# A nanobody against a SagB/ThcOx family dehydrogenase

Our target was a SagB/ThcOx family dehydrogenase from Halobacteriaceae, possibly a single domain of it: MELGDVSQLLWAAQGETDADGHRAAPSAGATYPLEVFCLVARDGVPELDAGIYRYRPASHSLVQVGSEPVQTELRAASYDQAWVEEAPVALLIAGVEERTAREYGARAGELYVPMEAGHVGENIHLQVESLGLATVSVGGFEDTAVADVMGFEDERPLAIYPIGQRAD

We began with this 114-residue nanobody: DVQLQESGGGLVQAGGSLRLSCAASGSIDSLNIMGWWRQAPGKEREFVARISMFGGKQLADSVKGRFTISIDSAENTLALQMNRLKPEDTAVYYCFAETPNQYWGQGTQVTVSS

Backbone model:
């Protein structure tokens, strides 16, 4: 999978959130409860080492936070869904509910974080289709197992999007 | 909705070859798995082969080394190349596809004679 594809997918996932902030809607506000991680399989992206990357929307960049590919462990944590391991890249959406809950209360955190994750997932699917790639939404996984694989302390895994070219 | 259309079945002598095809149409962008099952007379339907959306393959032990599964993404067509056929391979062969839901073709008869 090409680095340019990864760049466009990450921009679609979080790059447009700030552009919609001009509306005076009281939903999520500027709390930014989501974190997007890019999981690169061995040889998944020629220009990137395999491992775990955290996406930084403000600079449109990736910061490596883990040097070992985790696709095998994530497949195990997601009820042996083969495409989780087989994809060259996966996007993992995590939430920090407290960021929204601190500003708007616990019920708002519980409501807004899943809604924002759903919006991000829709943007990922649309961009994947425009690039001629394929994905599937993986919501079936053991939350604590995925959090352990990712080294999460405060983050909660919400969805995994394995991305690649359909088999030929 | 996914629609599956099988072709390529027929009568062949033992040791011969056949190539089955399955054309997929409809909402195929959501398919996670495509594959083949077969059912011999008086037996339960049994797994033959599958291919996952990013190319992982699994074949039943009884057909490993003889059958090959492949997909042509340009034509949205699944293929099963069957070599060194045995009378025991005689069955109706069903194409299947899986999202959360399973979809099945109508089946194509493969008959392997003495």
């Amino acid at each position: 999978m090409e680095l340019g594809d990864v760049s466009q997918l990450l921009w679609a996932a979080q790059g447009e959130t700030d552009a919609d902030g001009h509306r005076a809607a009281p939903s999520a506000g500027a709390t930014y409860p989501l974190e997007v991680f890019c999981l690169v399989a061995r040889d998944g992206v020629p220009e990137l080492d395999a491992g775990i990357y955290r996406y930084r929307p403000a600079s449109h960049s990736l910061v490596q936070v883990g040097s070992e590919p985790v696709q095998t462990e994530l497949r195990a944590a997601s009820y042996d869904q083969a495409w989780v391991e087989e994809a060259p890249v996966a996007l993992l959406i995590a939430g920090v509910e407290e960021r929204t809950a601190r500003e708007y209360g616990a019920r708002a955190g519980e409501l807004y974080v899943p809604m924002e994750a759903g919006h991000v997932g829709e943007n990922i699917h649309l961009q994947v289709e425009s690039l001629g790639l394929a994905t599937v939404s993986v919501g079936g996984f053991e939350d604590t197992a995925v959090a352990d694989v990712m080294g999460f302390e405060d983050e909660r895994p919400l969805a995994i999007y394995p991305i690649g070219q359909r088999a030929d | 909705d996914v629609q599956l259309q099988e072709s390529g079945g027929g009568l062949v002598q033992a040791g011969g070859s056949l190539r089955l095809s399955c054309a997929a149409s409809g909402s195929i962008d959501s398919l996670n798995i495509m594959g083949w099952w077969r059912q011999a007379p008086g037996k339960e339907r049994e797994f033959v082969a599958r291919i996952s959306m990013f190319g992982g393959k699994q074949l039943a032990d009884s057909v490993k080394g003889r059958f090959t599964i492949s997909i042509d993404s340009a034509e949205n067509t699944l293929a099963l190349q069957m070599n060194r056929l045995k009378p025991e391979d005689t069955a109706v062969y069903y194409c299947f596809a899986e999202t959360p839901n399973q979809y099945w073709g109508q089946g194509t008869q493969v008959t392997v004679s003495s």

The site combined the target's helical residues Ala82, Trp83 and Glu86 with a loop at Ala134 to Val136 and the tail from Pro162 to Asp168. The nanobody met it with its CDR1 and CDR2 loops and some framework. Numbering is sequential along each chain, with no antibody scheme.

The structures and effects you will see came from a prediction model, and real binding may differ. Each trial was compared with the template, the best design up to that point. Throughout, mutated residues belong to the binder, and the residues they touch belong to the target.

## The two loops around Trp83

Trial 1 was Asp29→Gln/Asn32→Val/Gly56→Val. Asp29 sat near the like charge of Glu129 and made a backbone hydrogen bond to Arg166, Asn32 lay against Trp83, and Gly56 grazed Glu86. Once these mutations were in the sequence, predicted affinity was higher, and this became the template. Val32 reached both Trp83 and Val136, and Val56 rested on Glu86, although the backbone bonds from binder residues 29 and 31 to Arg166 were lost. Less repulsion and more nonpolar contact probably outweighed that loss.

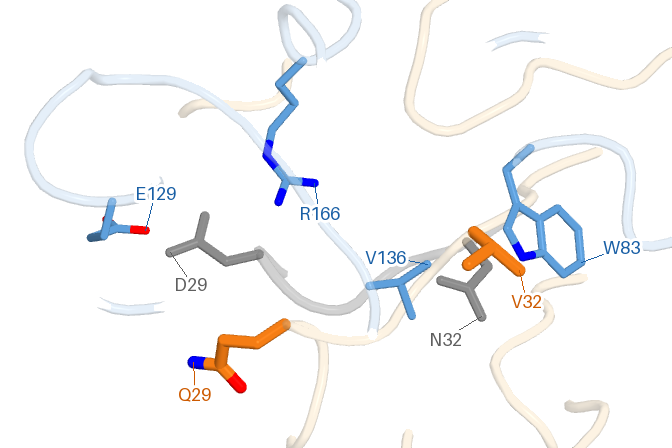
Asn32→Val and Asp29→Gln near Trp83, Glu129, Val136 and Arg166, with old side chains gray, new ones orange and target residues blue. Each close-up shows one of several predicted models, with close polar atoms joined by dashes; the description keeps to bonds found in a majority of the models.

Trial 2 was Phe54→Leu/Gly55→Phe. Phe54 sat in a pocket formed by Trp83, Glu86, Ala87, Ala134 and Pro162 to Gly164, while Gly55 brushed Ala167. Think of this pair as a large downgrade to predicted binding. No reliable complex emerged. Leucine may have underfilled the pocket, or the turn may have needed glycine's flexibility.

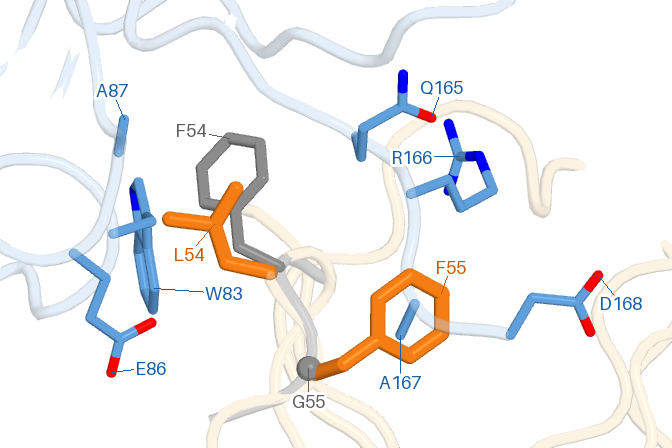
Phe54→Leu/Gly55→Phe, overlaid on the template's pose, with Trp83, Glu86, Ala87 and Ala167.

Trial 3, Ile33→Val/Phe54→Tyr, changed the same pocket residue along with an isoleucine that leaned on Trp83. Carrying these, the binder was expected to attach far less firmly, and its position became uncertain. Tyrosine adds only a hydroxyl, but a snug, largely nonpolar pocket may have offered it neither room nor a partner.

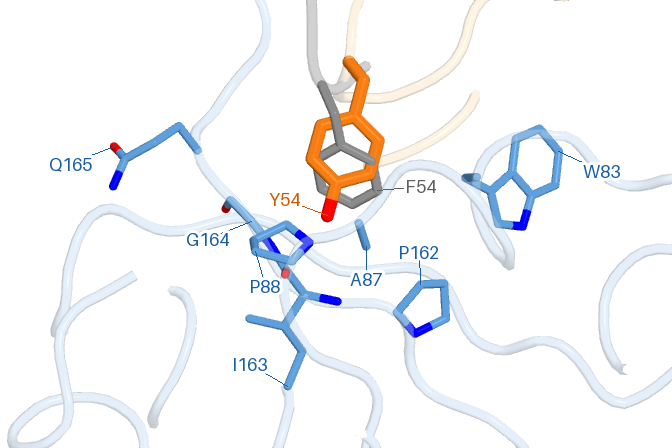
Phe54→Tyr among Trp83, Ala87, Pro162, Ile163 and Gly164.

Trial 4 was Gln29→Thr/Val32→Phe/Met53→Ile. Gln29 skimmed Arg166, and Val32 touched Trp83 and Val136. Met53 lay across Trp83 and Ala134 to Val136, its backbone hydrogen-bonded to that of Ala167. With all three in place, predicted affinity fell sharply, and there was no trustworthy pose. A bulky ring and a branched isoleucine could each have crowded this shared surface.

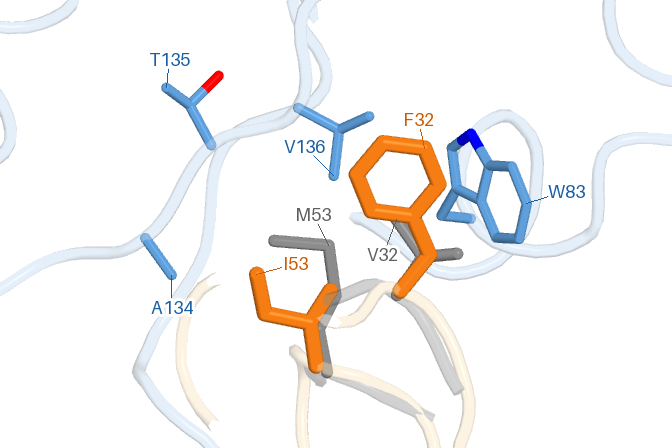
Met53→Ile and Val32→Phe beside Trp83, Ala134, Thr135 and Val136.

Trial 5, Ser52→Asp/Phe54→Leu, replaced a serine that hydrogen-bonded to Glu86, together with the pocket phenylalanine. Count this as a major downgrade in modelled binding. The nanobody found no clear placement. Aspartate would have set one negative charge against another, probably compounding the loss of the ring.

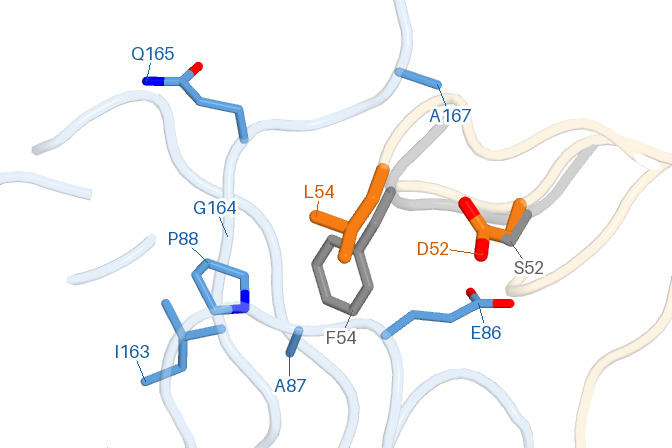
Ser52→Asp/Phe54→Leu, overlaid on the template's pose, near Glu86, Ala87 and Ile163.

Trial 6, Val32→Leu/Ile33→Glu, changed two residues on Trp83, the first of which also touched Val136. Carrying them, the binder was predicted to hold about as firmly, so the template stayed. Both new side chains kept those partners, though the binder's Met53 slipped off Trp83. This edge apparently tolerated a little more bulk and even a charge.

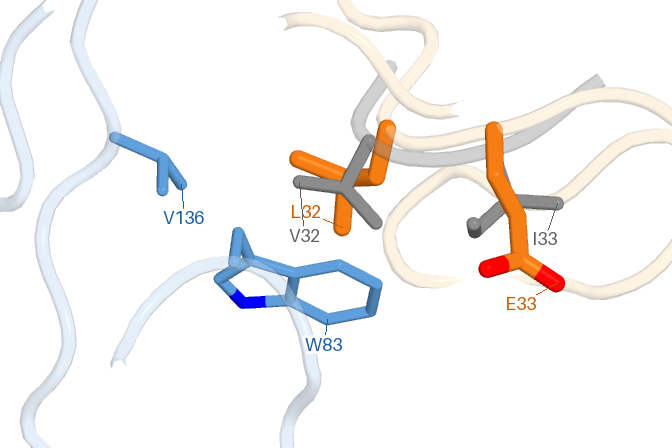
Val32→Leu/Ile33→Glu with Trp83 and Val136.

## CDR2 between Glu86 and Ala167

Trial 7 was Val32→Leu/Ser52→Asn/Met53→Leu. Recall that Ser52 bonded to Glu86, while the other two shared Trp83 and Val136. Once these were in, predicted affinity was lower. Asn52 kept the hydrogen bond and Leu32 kept its partners, but Leu53 missed Trp83. Methionine's longer, flexible chain may have fitted better, although trial 6 had lost that contact without an evident cost.

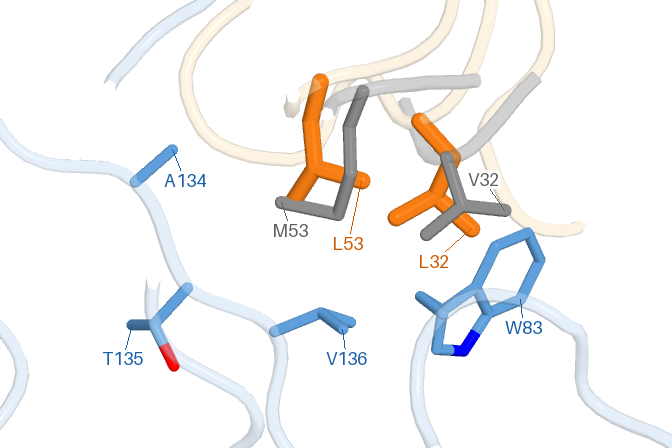
Met53→Leu and Val32→Leu against Trp83, Ala134, Thr135 and Val136.

Trial 8, Ser52→Lys/Phe54→His, again altered the partner of Glu86 and the pocket residue. Think of it as a steep downgrade to expected binding. No dependable pose remained. Lysine could in principle pair with glutamate, so suspicion fell more on the smaller, polar histidine, though the two were not tested apart.

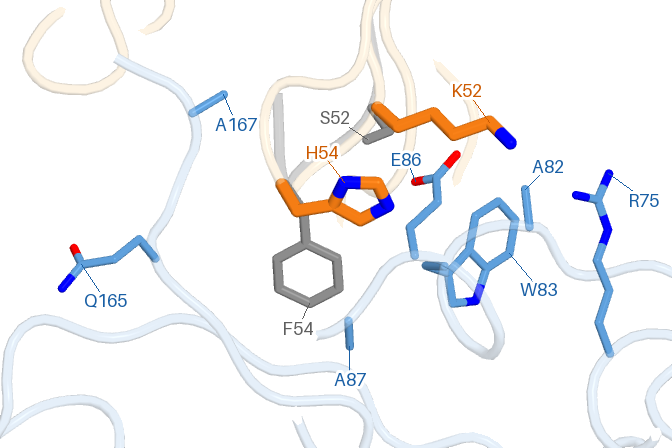
Ser52→Lys/Phe54→His, overlaid on the template's pose, with Arg75, Ala82, Trp83 and Glu86.

Trial 9 was Arg50→Lys/Ser52→Asp/Val56→Ile. Arg50 just reached Ala82, and the other two both contacted Glu86. With this trio, the binder was predicted to attach much less firmly, and could not be placed reliably. Two of the swaps were conservative, leaving aspartate beside Glu86 as the likeliest cause.

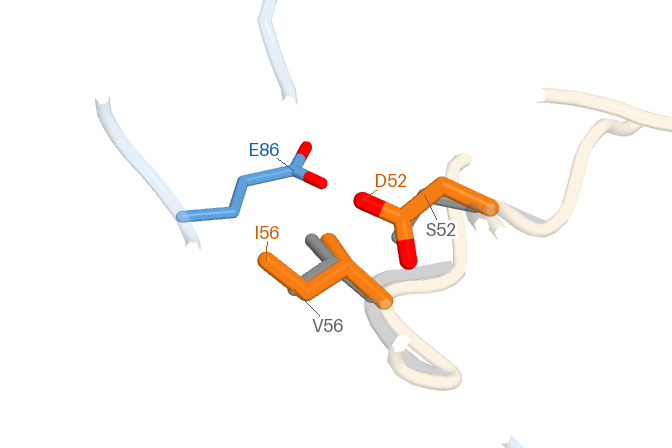
Ser52→Asp and Val56→Ile, overlaid on the template's pose, beside Glu86.

Trial 10, Met53→Tyr/Val56→Lys, changed the methionine spanning Trp83 and the Ala134 loop, plus the valine on Glu86. Once both were in the sequence, computed affinity was far lower. The model settled on no convincing complex. A rigid ring may not have fitted methionine's space, whatever attraction lysine offered.

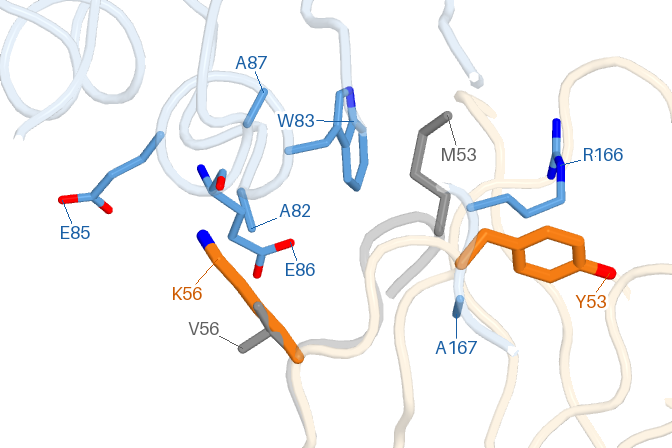
Met53→Tyr/Val56→Lys, overlaid on the template's pose, near Trp83, Glu86 and Ala167.

Trial 11, Arg50→Tyr/Ser52→Arg, replaced the light touch on Ala82 and the hydrogen bond to Glu86. Think of this one as an upgrade to predicted binding, and our new template. Arg52 formed a salt bridge with Glu86 and lay along Ala82 and Trp83, despite the target's positive Arg75 nearby. Tyr50 made no lasting contact. In CDR1, Ser30 gained a hydrogen bond to the Thr135 backbone and contact with Val136, and Leu31 regained its bond to Arg166. The salt bridge was the most plausible reason, but Tyr50 may have helped indirectly.

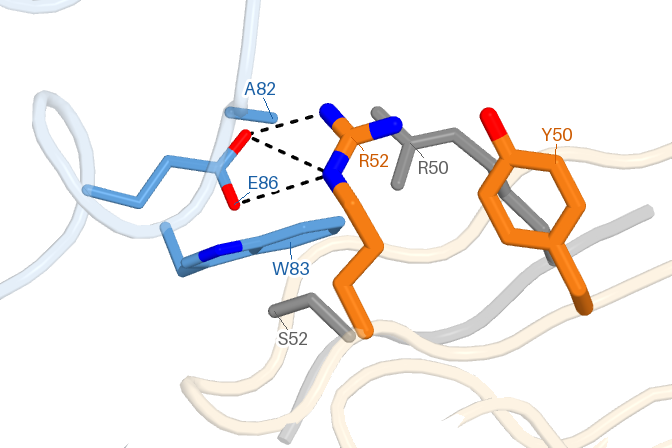
Arg50→Tyr/Ser52→Arg with Ala82, Trp83 and Glu86.

Trial 12, Val32→Phe/Phe54→Asn, changed the valine on Trp83 and Val136 and the ring in the pocket. Carrying this pair, the binder was expected to hold far more weakly. Its placement was unresolved. A small amide was probably a poor filler for the pocket, and Phe32 may have added crowding.

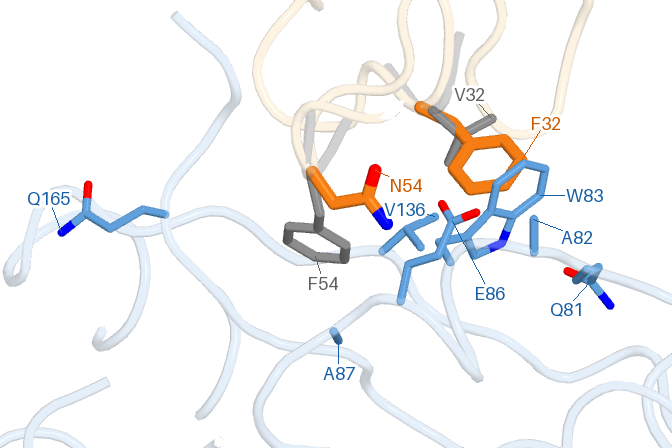
Val32→Phe/Phe54→Asn, overlaid on the template's pose, near Trp83, Ala87 and Val136.

Trial 13, Arg52→Asp/Met53→Leu, altered the salt bridge to Glu86 and the methionine on Trp83, Ala134 and Thr135. With these in the sequence, predicted affinity dropped a long way. Here we did have a pose to inspect. Leu53 kept methionine's contacts and added Val136, but Asp52 faced the like charge of Glu86, and the binder's Gln29 and Ser30 lost their hydrogen bonds. Turning attraction into repulsion likely explained much of the drop.

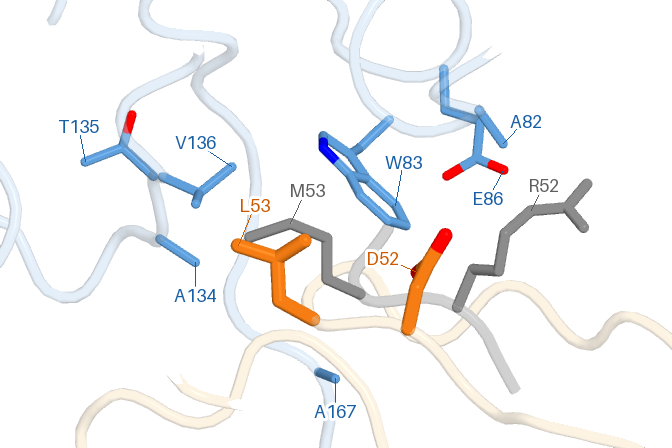
Arg52→Asp/Met53→Leu with Trp83, Glu86, Ala134 and Val136.

Trial 14, Val32→Leu/Met53→Tyr, changed two residues that both rested on Trp83. Regard it as a large downgrade in modelled binding. There was no credible pose. Since Leu32 had been tolerated in trial 6, tyrosine's bulk was the more likely problem.

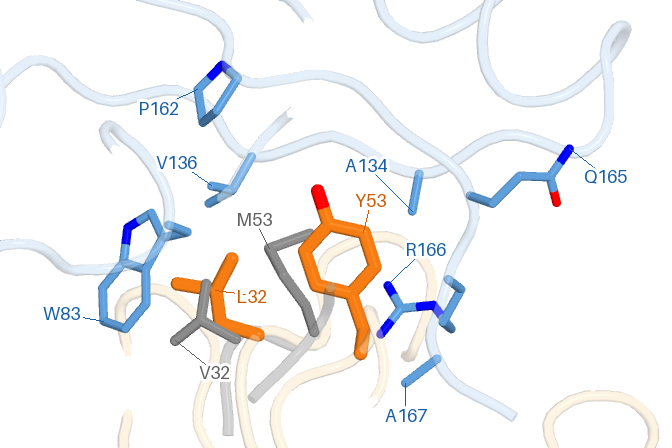
Val32→Leu/Met53→Tyr, overlaid on the template's pose, near Trp83, Ala134 and Val136.

## The rim of the interface

Trial 15 was Ile51→Met/Glu98→Asp. Ile51 only brushed Ala167, and Glu98, in CDR3, had no regular partner on the target. Carrying these, the binder was predicted to attach much less firmly, with no settled position. The contacts did not explain this; perhaps these residues supported the shape of the loops.

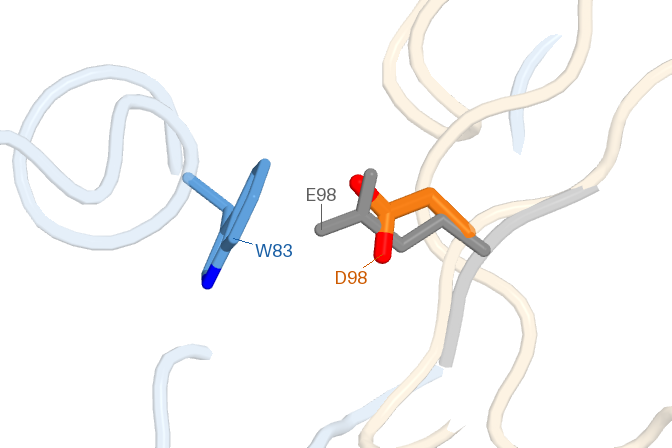
Glu98→Asp, overlaid on the template's pose, with Trp83.

Trial 16 was Ser30→His/Gly55→Ala. Ser30 bonded to the Thr135 backbone and touched Val136, while Gly55 grazed Ala167. Once these were in, expected affinity was far lower, and the pose was unreliable. Histidine may have been too large, or the CDR2 turn may have required glycine.

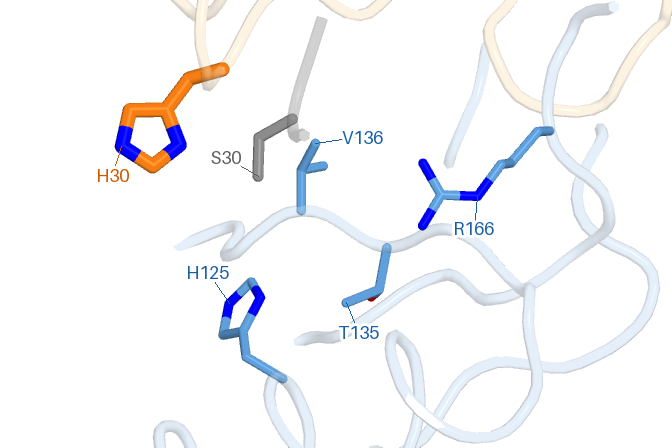
Ser30→His near His125, Thr135, Val136 and Arg166.

Trial 17 was Ile28→Val/Ile33→Glu. Ile28 skimmed Arg166, and Ile33 leaned on Trp83. Think of the pair as an upgrade to predicted binding, and it became the template. Yet neither new residue made steady contact with the target, and the binder's Ser30 lost its hold on Thr135 and Val136. The contacts left this gain unexplained.

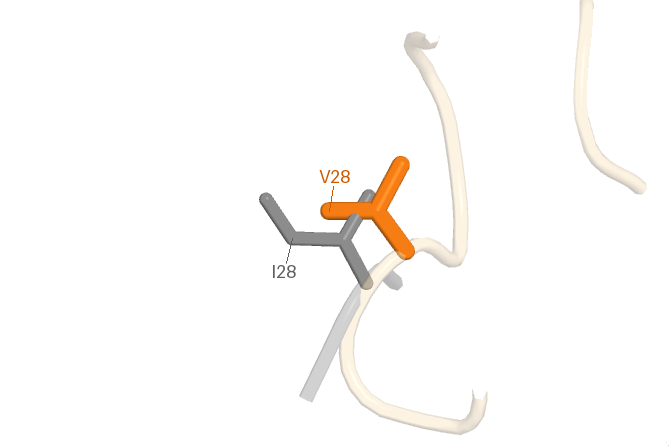
Ile28→Val, with no target residue close enough to be drawn.

## The whole interface

That template was the best design overall, predicted to bind far better than the start and with a confidently modelled interface. It carried Ile28→Val/Asp29→Gln/Asn32→Val/Ile33→Glu/Arg50→Tyr/Ser52→Arg/Gly56→Val.

Here is its sequence: DVQLQESGGGLVQAGGSLRLSCAASGSVQSLVEMGWWRQAPGKEREFVAYIRMFGVKQLADSVKGRFTISIDSAENTLALQMNRLKPEDTAVYYCFAETPNQYWGQGTQVTVSS

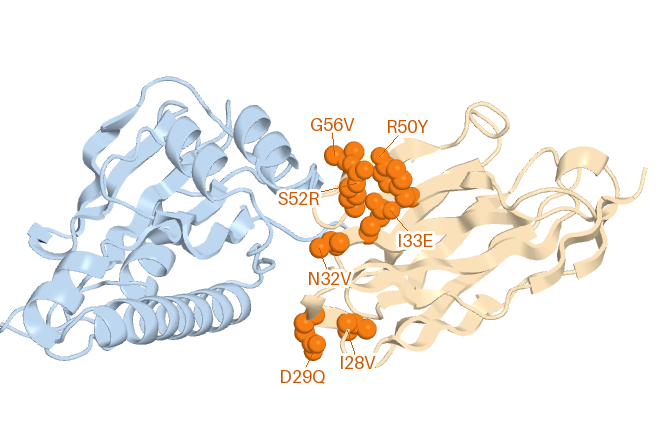
The final complex, with the target pale blue, the binder pale orange and side chains that differ from the start as orange spheres.

So what did this target want? With the caution that mutations always came in groups, the predictions favored a CDR2 core: Phe54 in the pocket between Trp83 and Pro162 to Gly164, flexible Met53 across Trp83 and the Ala134 loop, and long, positive Arg52 paired with Glu86.

Around that core, they favored a modest aliphatic residue at binder position 32, valine at 56, and an uncharged residue at 29, near the target's Glu129. Hydrogen bonds from the backbones of binder residues 29, 31, 53 and 73 held the target's Arg166 to Asp168, while position 33 could accept a charge.

The predictions went against every design that put aspartate at binder position 52, placed an aromatic ring at 32 or 53, or replaced Met53, Phe54 or Gly55.